Side-chain replacements in a minibinder against a DUF493 domain-containing protein

The target is a DUF493 domain-containing protein from Flavobacteriales.

Target sequence: MLTFLKIYMDMIYICTKVMSLMNSKENPKKFYERFRGQLQTSQEWPGLYMFKFIVKSKSDQVEKLKKLFDKSQKEVSLVNSSKNTFQSLTIKIQMASPDEVIDIYKKVAKIHDVIIL

Starting binder sequence: QNDANRTLLKSKVRRLRLGDSIVTIIFSLYRFPDGSREVEAEIRPPKDDGEPAVVRVESPLSPRMLMMLQ

The two are predicted to dock like this:
């Protein structure tokens, strides 16, 4: 009989794989180069950029995320989902370039249990 | 905005881990009559443990979100 743990581990692997390949058949380098181009054309730089994340309510993730933005000013807002099980975190902050934004996204990608919007 | 007047432009379904759970998230891009756009993220638990949680993302939509919806 297949153990519950094996089924659970297989589900985690599939979900992790989907997250790393989400919305792309590209390798990571090609994805970030395309993303950089879209950032460059989306606004002027330096400029205000708005990061949005979803996390579980009452998790440590909000504080972990805020620490990535430890420069003096950022506007931070936190809004609960309709059932209060998740929170949407918005951080609006002056960014010097698309590369600075990408560096933040790469750091966030290493934090577990964060949905990047 | 009145949800009854919005038009669905596109949706994407993603499955991903949050804590001990694997959740399904449905991202839906809507247009309203005034031309504004919103993304709605419906977060559904894997075992139907209750009603979905909904998060709305107002304009302006980030380039990251737009790439995800492509």
């Amino acid at each position: 009989m297949l153990t519950f743990l094996k089924i659970y581990m297989d589900m985690i692997y599939i979900c992790t794989k989907v997250m790393s390949l989400m919305n792309s058949k590209e390798n990571p380098k090609k994805f970030y180069e395309r993303f950089r181009g879209q950032l460059q054309t989306s606004q002027e730089w330096p400029g205000l950029y708005m990061f949005k994340f979803i996390v579980k309510s009452k998790s440590d993730q909000v504080e972990k995320l805020k620490k990535l933005f430890d420069k003096s000013q950022k506007e931070v807002s936190l809004v609960n989902s309709s059932k209060n099980t998740f929170q949407s975190l918005t951080i609006k902050i002056q960014m010097a370039s698309p590369d600075e934004v990408i560096d933040i996204y790469k750091k966030v990608a290493k934090i577990h249990d964060v949905i990047i919007l | 905005q009145n949800d009854a007047n919005r038009t669905l432009l596109k949706s994407k379904v993603r499955r991903l881990r949050l804590g001990d759970s694997i959740v399904t998230i449905i991202f839906s891009l809507y247009r309203f009559p005034d031309g504004s756009r919103e993304v709605e993220a419906e977060i559904r638990p894997p075992k139907d443990d209750g009603e979905p949680a909904v998060v709305r993302v107002e304009s302006p939509l980030s380039p990251r979100m737009l790439m995800m919806l492509q």

No binding was measured; all structures and outcomes described here are computed predictions.

Next to the starting binder, a design with aspartate in place of Ala53 is predicted to bind the target better. Ala53, on the binder's fourth strand, rests against target Lys83 and Phe86. Aspartate keeps these contacts and adds hydrogen bonds to the target's Ser81 and Thr85 side chains and the backbone of Ser82, Lys83 and Thr85, as the binder shifts position. This loop's hydroxyls and amides probably suit a short carboxylate. The variant becomes the working design.

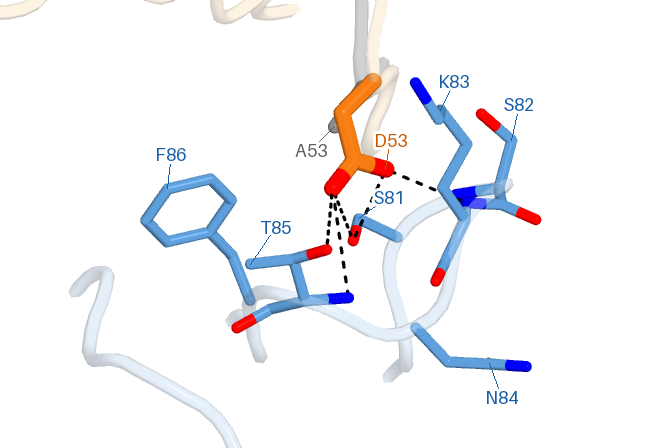
Aspartate in place of Ala53 beside target Ser81 to Phe86, with the old side chain gray, the new one orange and target residues blue. Throughout, dashed lines are the polar contacts of just the one model drawn; the text counts only contacts that most of the models share.

Isoleucine in place of Val13 rates as neutral for predicted binding. Neither residue makes steady contact with the target from this first-strand position, and valine stays.

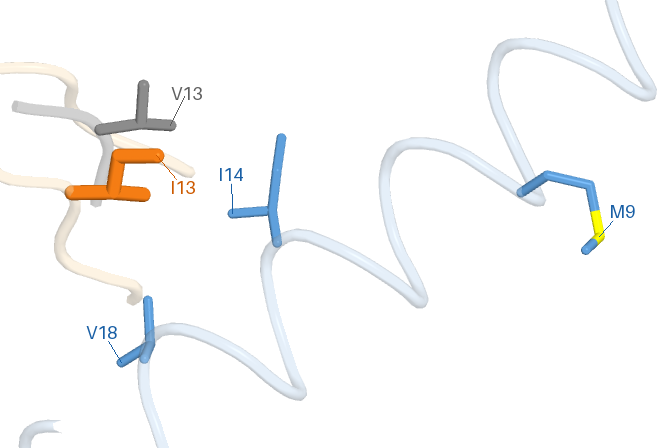
Isoleucine in place of Val13, with target Met9, Ile14 and Val18.

Given alanine in place of Val13, tyrosine in place of both Ile25 and Glu58, and valine in place of Met65, predicted binding drops. The binder moves, positions 25 and 65 lose their packing against target Ile115 and Leu117, and the backbone at 58 no longer bonds to target Lys52. Lost nonpolar contact is a plausible cause, although no replacement is isolated. None is kept.

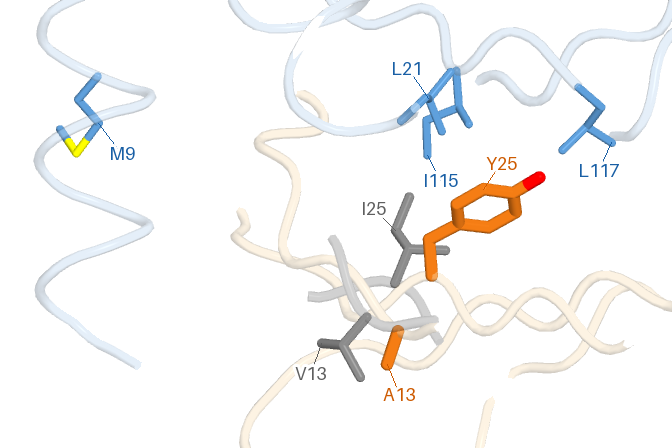
Tyrosine in place of Ile25 and alanine in place of Val13, with target Leu21, Ile115 and Leu117.

Introducing arginine in place of Leu18 and isoleucine in place of Asp53 greatly loosens the working design's predicted grip. The binder cannot be placed reliably, so the new contacts are unknown. Isoleucine cannot make aspartate's side-chain hydrogen bonds, and arginine would bring positive charge near target Lys56, where leucine packs. Either could contribute, and both are discarded.

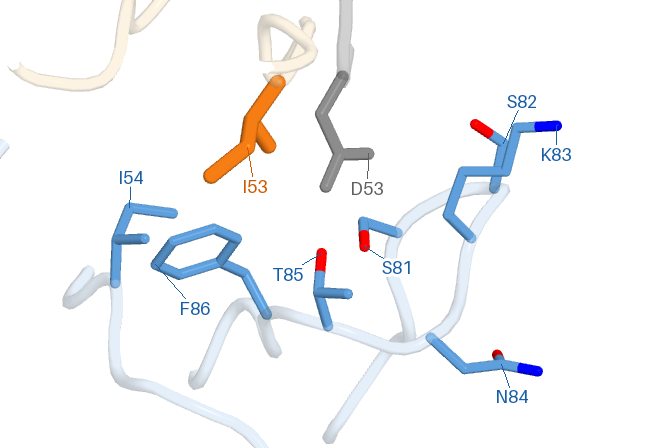
Isoleucine in place of Asp53, with target Ile54 and Ser81 to Phe86.

Modelling alanine in place of Met67 suggests essentially unchanged binding. From the binder's helix, methionine lies against target Phe31, Arg34, Phe35 and Gln38, whereas alanine only grazes target Met22. New contacts from the binder's first strand to target Ser20 and Leu21 may compensate. Met67 remains.

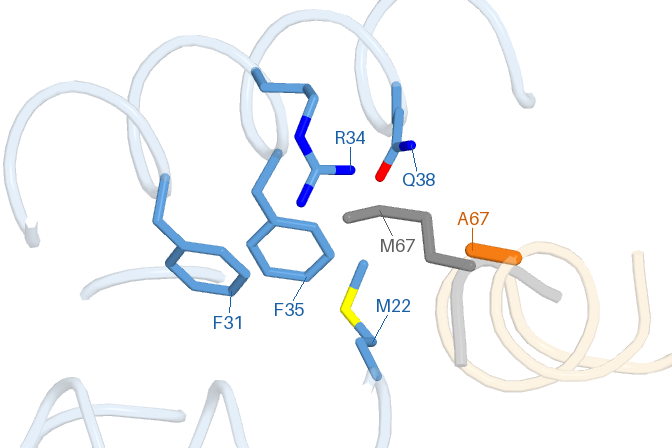
Alanine in place of Met67, with target Met22, Phe31, Arg34, Phe35 and Gln38.

Compared with the working design, a variant with phenylalanine in place of Pro45 and glutamate in place of Gln70 is predicted to bind better. Neither original residue steadily touches the target. Phenylalanine, on the third strand, now meets target Thr85 and Phe86, while the terminal glutamate forms a salt bridge with target Arg34. This comparison cannot separate packing from charge, and both replacements are carried forward.

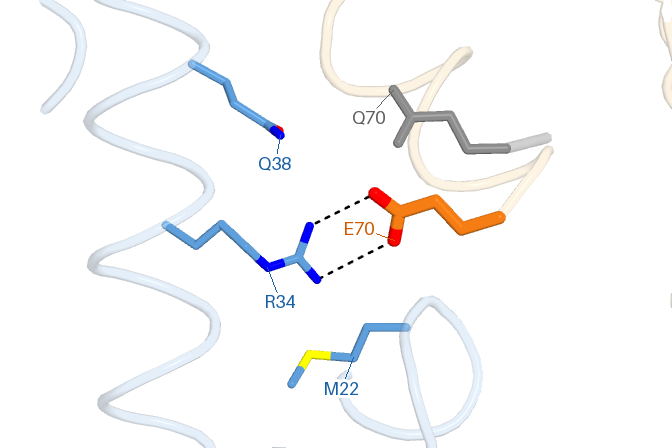
Glutamate in place of Gln70, with target Met22, Arg34 and Gln38.

Restoring glutamine in place of Glu70 counts as neutral for predicted binding. The salt bridge gives way to hydrogen bonds with target Arg34 and Gln38. The charge therefore seems dispensable, which points to binder Phe45 as the main source of the preceding gain. The working design keeps Glu70.

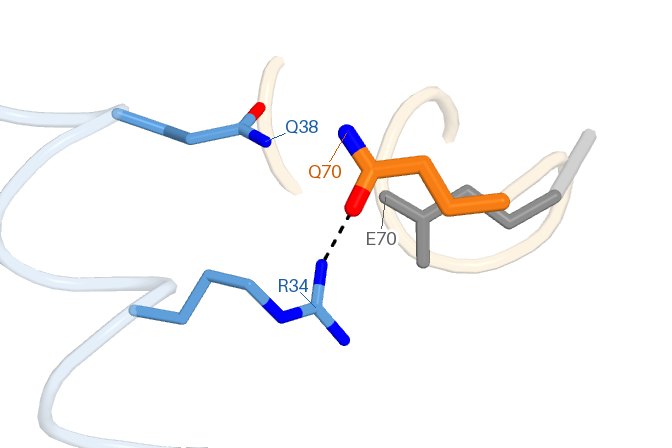
Glutamine in place of Glu70, with target Arg34 and Gln38.

With asparagine in place of Leu61, computed binding stays level. Leucine in this binder loop has no steady partner, while asparagine hydrogen-bonds to the backbone of target Ser42. Contacts with target Lys52 and Phe35 are lost elsewhere, perhaps offsetting the bond. The replacement is not adopted here.

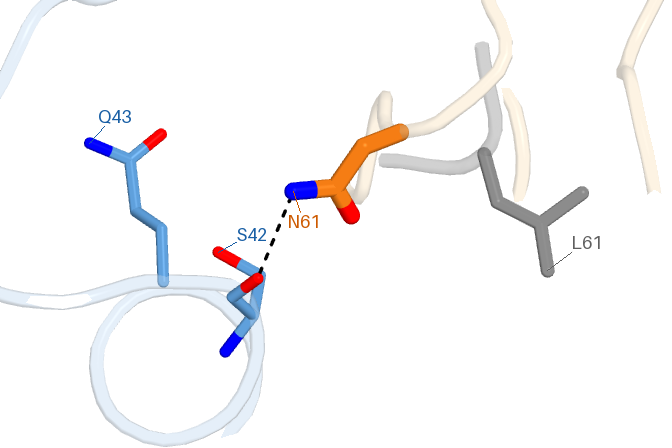
Asparagine in place of Leu61, with target Ser42 and Gln43.

Grafting on alanine in place of both Ile43 and Lys47, aspartate in place of Glu51 and threonine in place of Asp53 sharply weakens the predicted grip. Threonine touches target Lys83 but makes none of Asp53's hydrogen bonds. Binder Ala43 gives up most packing against target Ile54 and Phe86, and Ala47 loses a hydrogen bond to target Thr85, while position 51 keeps its backbone bond. The combined losses around one target loop probably explain the decline, and the set is dropped.

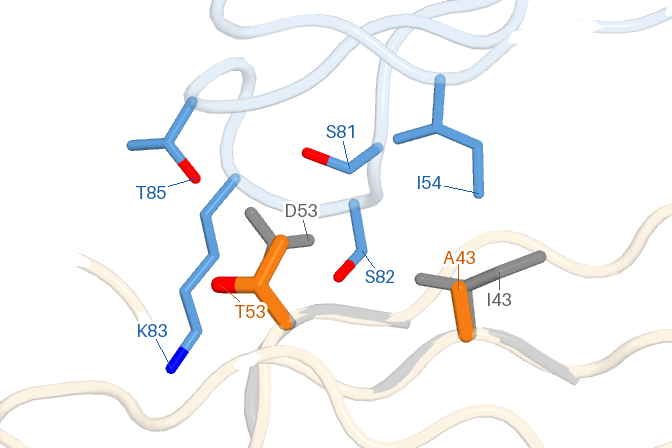
Threonine in place of Asp53 and alanine in place of Ile43, with the old binder overlaid on the new pose near target Ile54, Ser81, Lys83 and Thr85.

Evaluating isoleucine in place of Phe45 together with alanine in place of Met67 suggests little change in predicted binding. Isoleucine still reaches target Phe86, so an aromatic ring seems unnecessary. Alanine again gives up target Phe31, Arg34 and Phe35 at no evident cost. Neither is adopted.

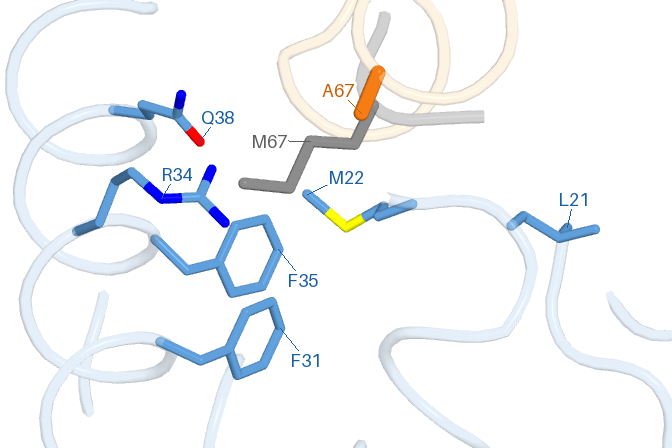
Alanine in place of Met67, with target Leu21, Phe31, Arg34 and Phe35.

Beside the working design, a variant with aspartate in place of Glu51 and glutamine in place of Glu70 is expected to bind about equally well. Position 51 bonds to target Lys83 through its backbone, which the shorter side chain preserves. Glutamine only brushes target Arg34, further evidence that the salt bridge adds little. The working design stands.

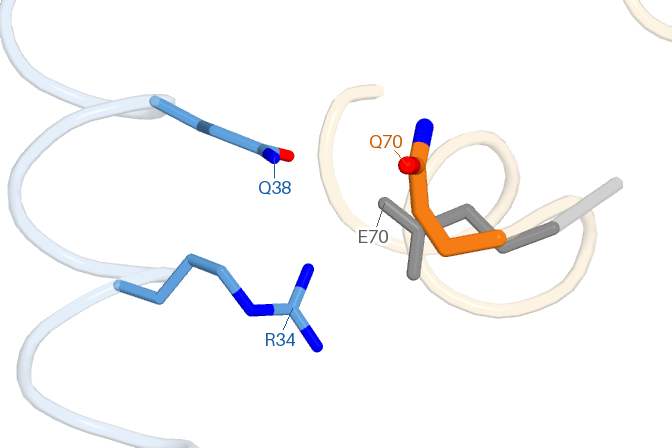
Glutamine in place of Glu70, with target Arg34 and Gln38.

Asparagine in place of both Gly19 and Val54, tyrosine in place of Arg64 and isoleucine in place of Met68 amount to a large loss in predicted binding. Both asparagines preserve the backbone bonds to target Asp113 and Ser82. Tyrosine sits among the target's aromatic residues but lacks arginine's bond to the backbone of target Ile116, and isoleucine scarcely reaches target Leu21. Binder Leu18 also parts from target Ile54 and Val55. These modest changes do not fully explain so large a loss, and all four replacements are rejected.

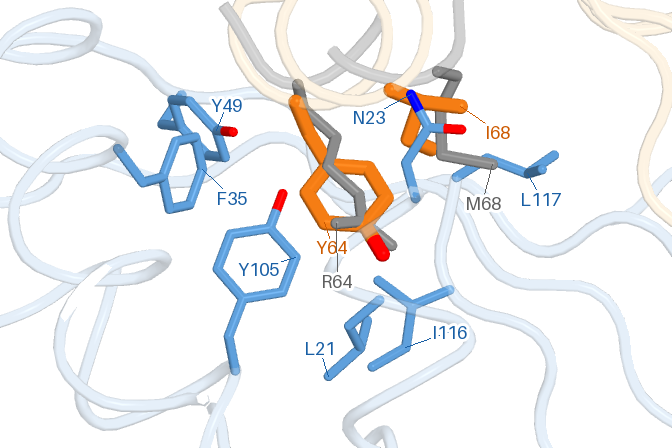
Tyrosine in place of Arg64 and isoleucine in place of Met68, with target Leu21, Phe35, Tyr105 and Ile116.

Given valine in place of Phe45 and methionine in place of Arg64, predicted binding holds steady. Valine retains contact with target Phe86. Methionine loses the hydrogen bond but, like arginine, lies against target Phe35, Ile116 and Leu117, suggesting that a long, flexible chain matters more here than charge. Neither is carried forward.

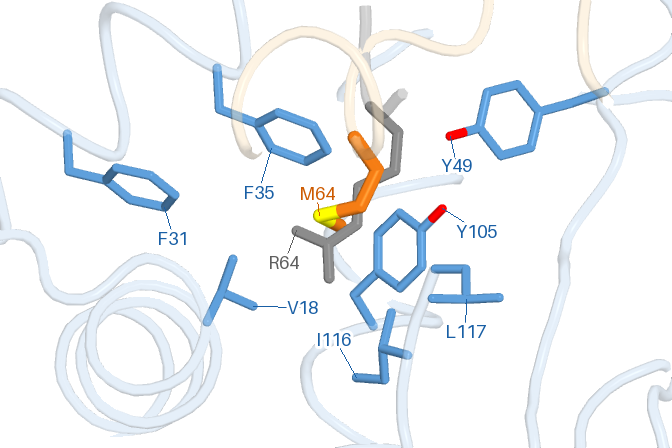
Methionine in place of Arg64, with target Val18, Phe35, Tyr105, Ile116 and Leu117.

Placing leucine in place of Asp53, glutamine in place of Val57, leucine in place of Pro63 and serine in place of Arg64 loosens the modelled grip. The binder shifts, Leu53 trades the loop hydrogen bonds for contact with target Val79, and binder Val54 loses its backbone pairing with target Ser82. Serine bonds to the backbone of target Leu117 but lacks arginine's packing. Glutamine gains contact with target Met50 and Lys52, and position 63 keeps most of its neighbours. Release of the target loop is a likely contributor, and the design is set aside.

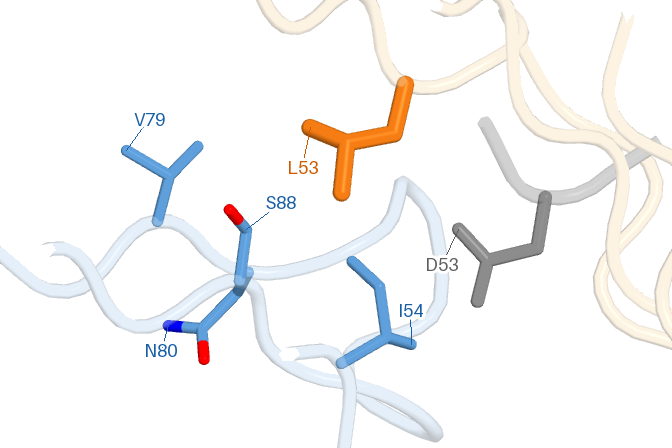
Leucine in place of Asp53, with the old binder overlaid on the new pose near target Ile54, Val79, Asn80 and Ser88.

Modelling arginine in place of Ile43, valine in place of Lys47, serine in place of Val54 and methionine in place of Arg64 suggests poorer binding. Arginine gains a hydrogen bond to target Thr85 as position 47 loses one, but it leaves target Ile54, and binder Phe45 separates from target Phe86. Serine keeps the backbone bonds, and methionine appears in an earlier neutral design, so disturbed packing around position 43 is a reasonable but unproven explanation. None is kept.

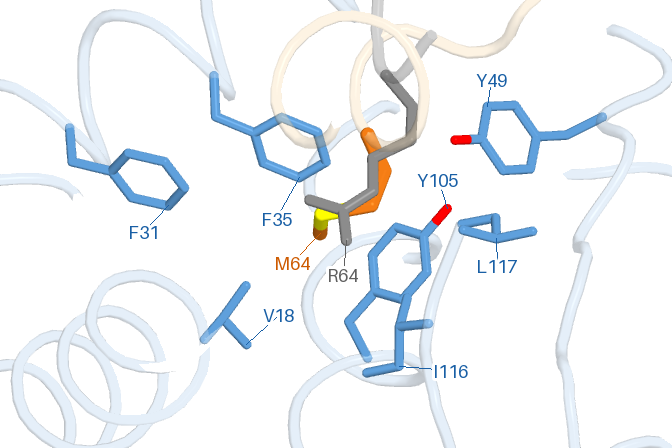
Methionine in place of Arg64, with target Phe35, Tyr105, Ile116 and Leu117.

Next to the working design, a variant with alanine in place of Val23, arginine in place of Phe45, proline in place of Asp48 and methionine in place of Arg64 is predicted to bind about as well. Positions 23 and 48 have little or no target contact before or after. Arginine maintains packing against target Phe86 and hydrogen-bonds to target Thr85, while methionine again fills the site beside target Phe35 and Ile116. The working design is unchanged.

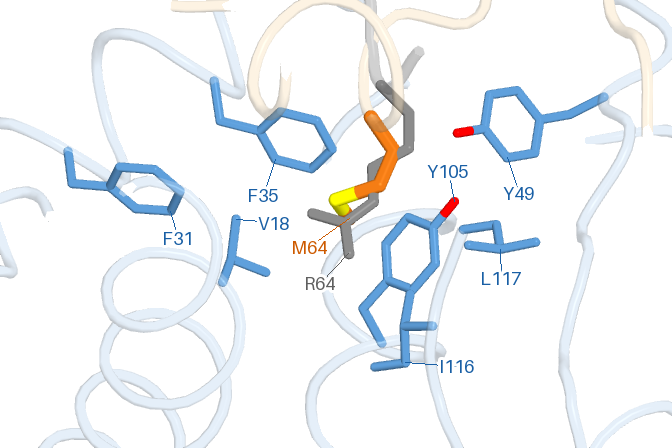
Methionine in place of Arg64, with target Val18, Phe35, Tyr105 and Ile116.

Glutamine in place of Arg14, glutamate in place of Val57, tryptophan in place of Pro63 and leucine in place of Met68 count as a loss for predicted binding. Glutamine gains contact with target Leu21 as position 68 loses it, and glutamate forms a salt bridge with target Lys52. Tryptophan leaves proline's site at target Gln38, Leu39 and Ser42 and reaches target Ile116, against which binder Arg64 no longer packs. The bulky ring may crowd its neighbour, but its effect is not isolated. The set is discarded despite its new contacts.

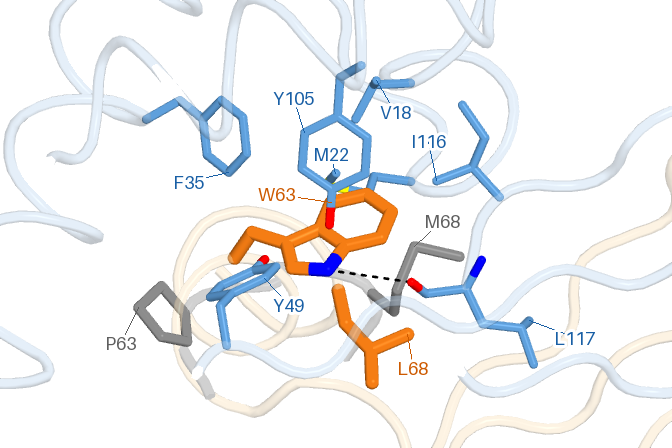
Tryptophan in place of Pro63 and leucine in place of Met68, with target Val18, Met22, Phe35, Ile116 and Leu117.

With alanine in place of both Leu16 and Val23, valine in place of Ile43 and asparagine in place of Leu61, predicted binding rises. The smaller strand residues keep their partners: Ala16 rests on target Ile115, Ala23 still grazes it, and Val43 meets target Ile54 and Phe86. Asparagine again bonds to the backbone of target Ser42. Elsewhere, binder Ala41 and Val57 gain contact with target Leu117, and binder Met65 with target Lys52. Since asparagine alone is neutral, the smaller side chains may help the sheet settle against the target, although no single replacement can be credited. All four are kept.

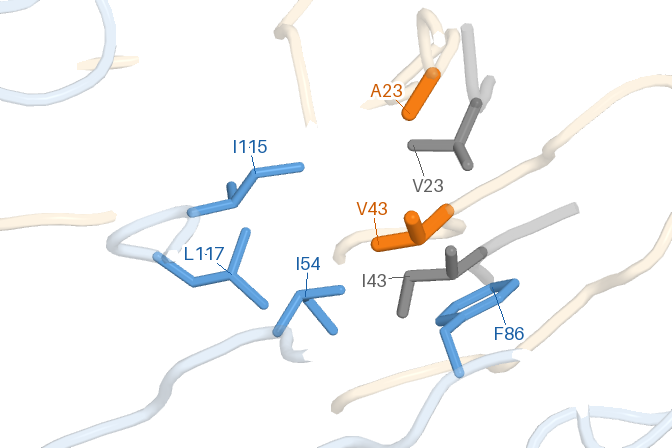
Valine in place of Ile43 and alanine in place of Val23, with target Ile54, Phe86, Ile115 and Leu117.

This last design is the best overall, with a confidently modelled interface and far better predicted binding than the start. It carries Ala16, Ala23, Val43, Phe45, Asp53, Asn61 and Glu70.

Final binder sequence: QNDANRTLLKSKVRRARLGDSIATIIFSLYRFPDGSREVEAEVRFPKDDGEPDVVRVESPNSPRMLMMLE

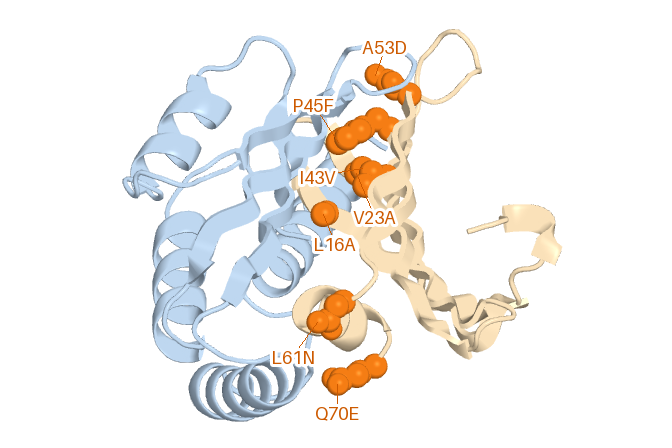
The whole final complex, with the target pale blue, the binder pale orange and side chains that differ from the start as orange spheres.

The predictions most clearly favor aspartate at binder position 53, bonded into the target loop from Ser81 to Thr85, with backbone pairing beside it at position 54. Around this anchor they favor nonpolar packing: valine or isoleucine at 43 against target Ile54 and Phe86, leucine at 18 against target Lys56 and Ile115, and cover for target Leu117 from binder Phe27, Ala41, Val57 and Met65. Position 45 appears to need a side chain that reaches target Phe86, whether aromatic, branched or long and charged. In the binder's helix, they favor proline at 63 and a long, flexible arginine or methionine at 64, while Met67 and the charge at 70 seem optional.

The predictions disfavor designs that give up Asp53, put arginine at 18, put alanine or arginine at 43, or enlarge Pro63 while making Val57 polar, although each of these warnings comes from combined replacements. An added hydrogen bond or salt bridge at the edge of the interface does little on its own for predicted binding.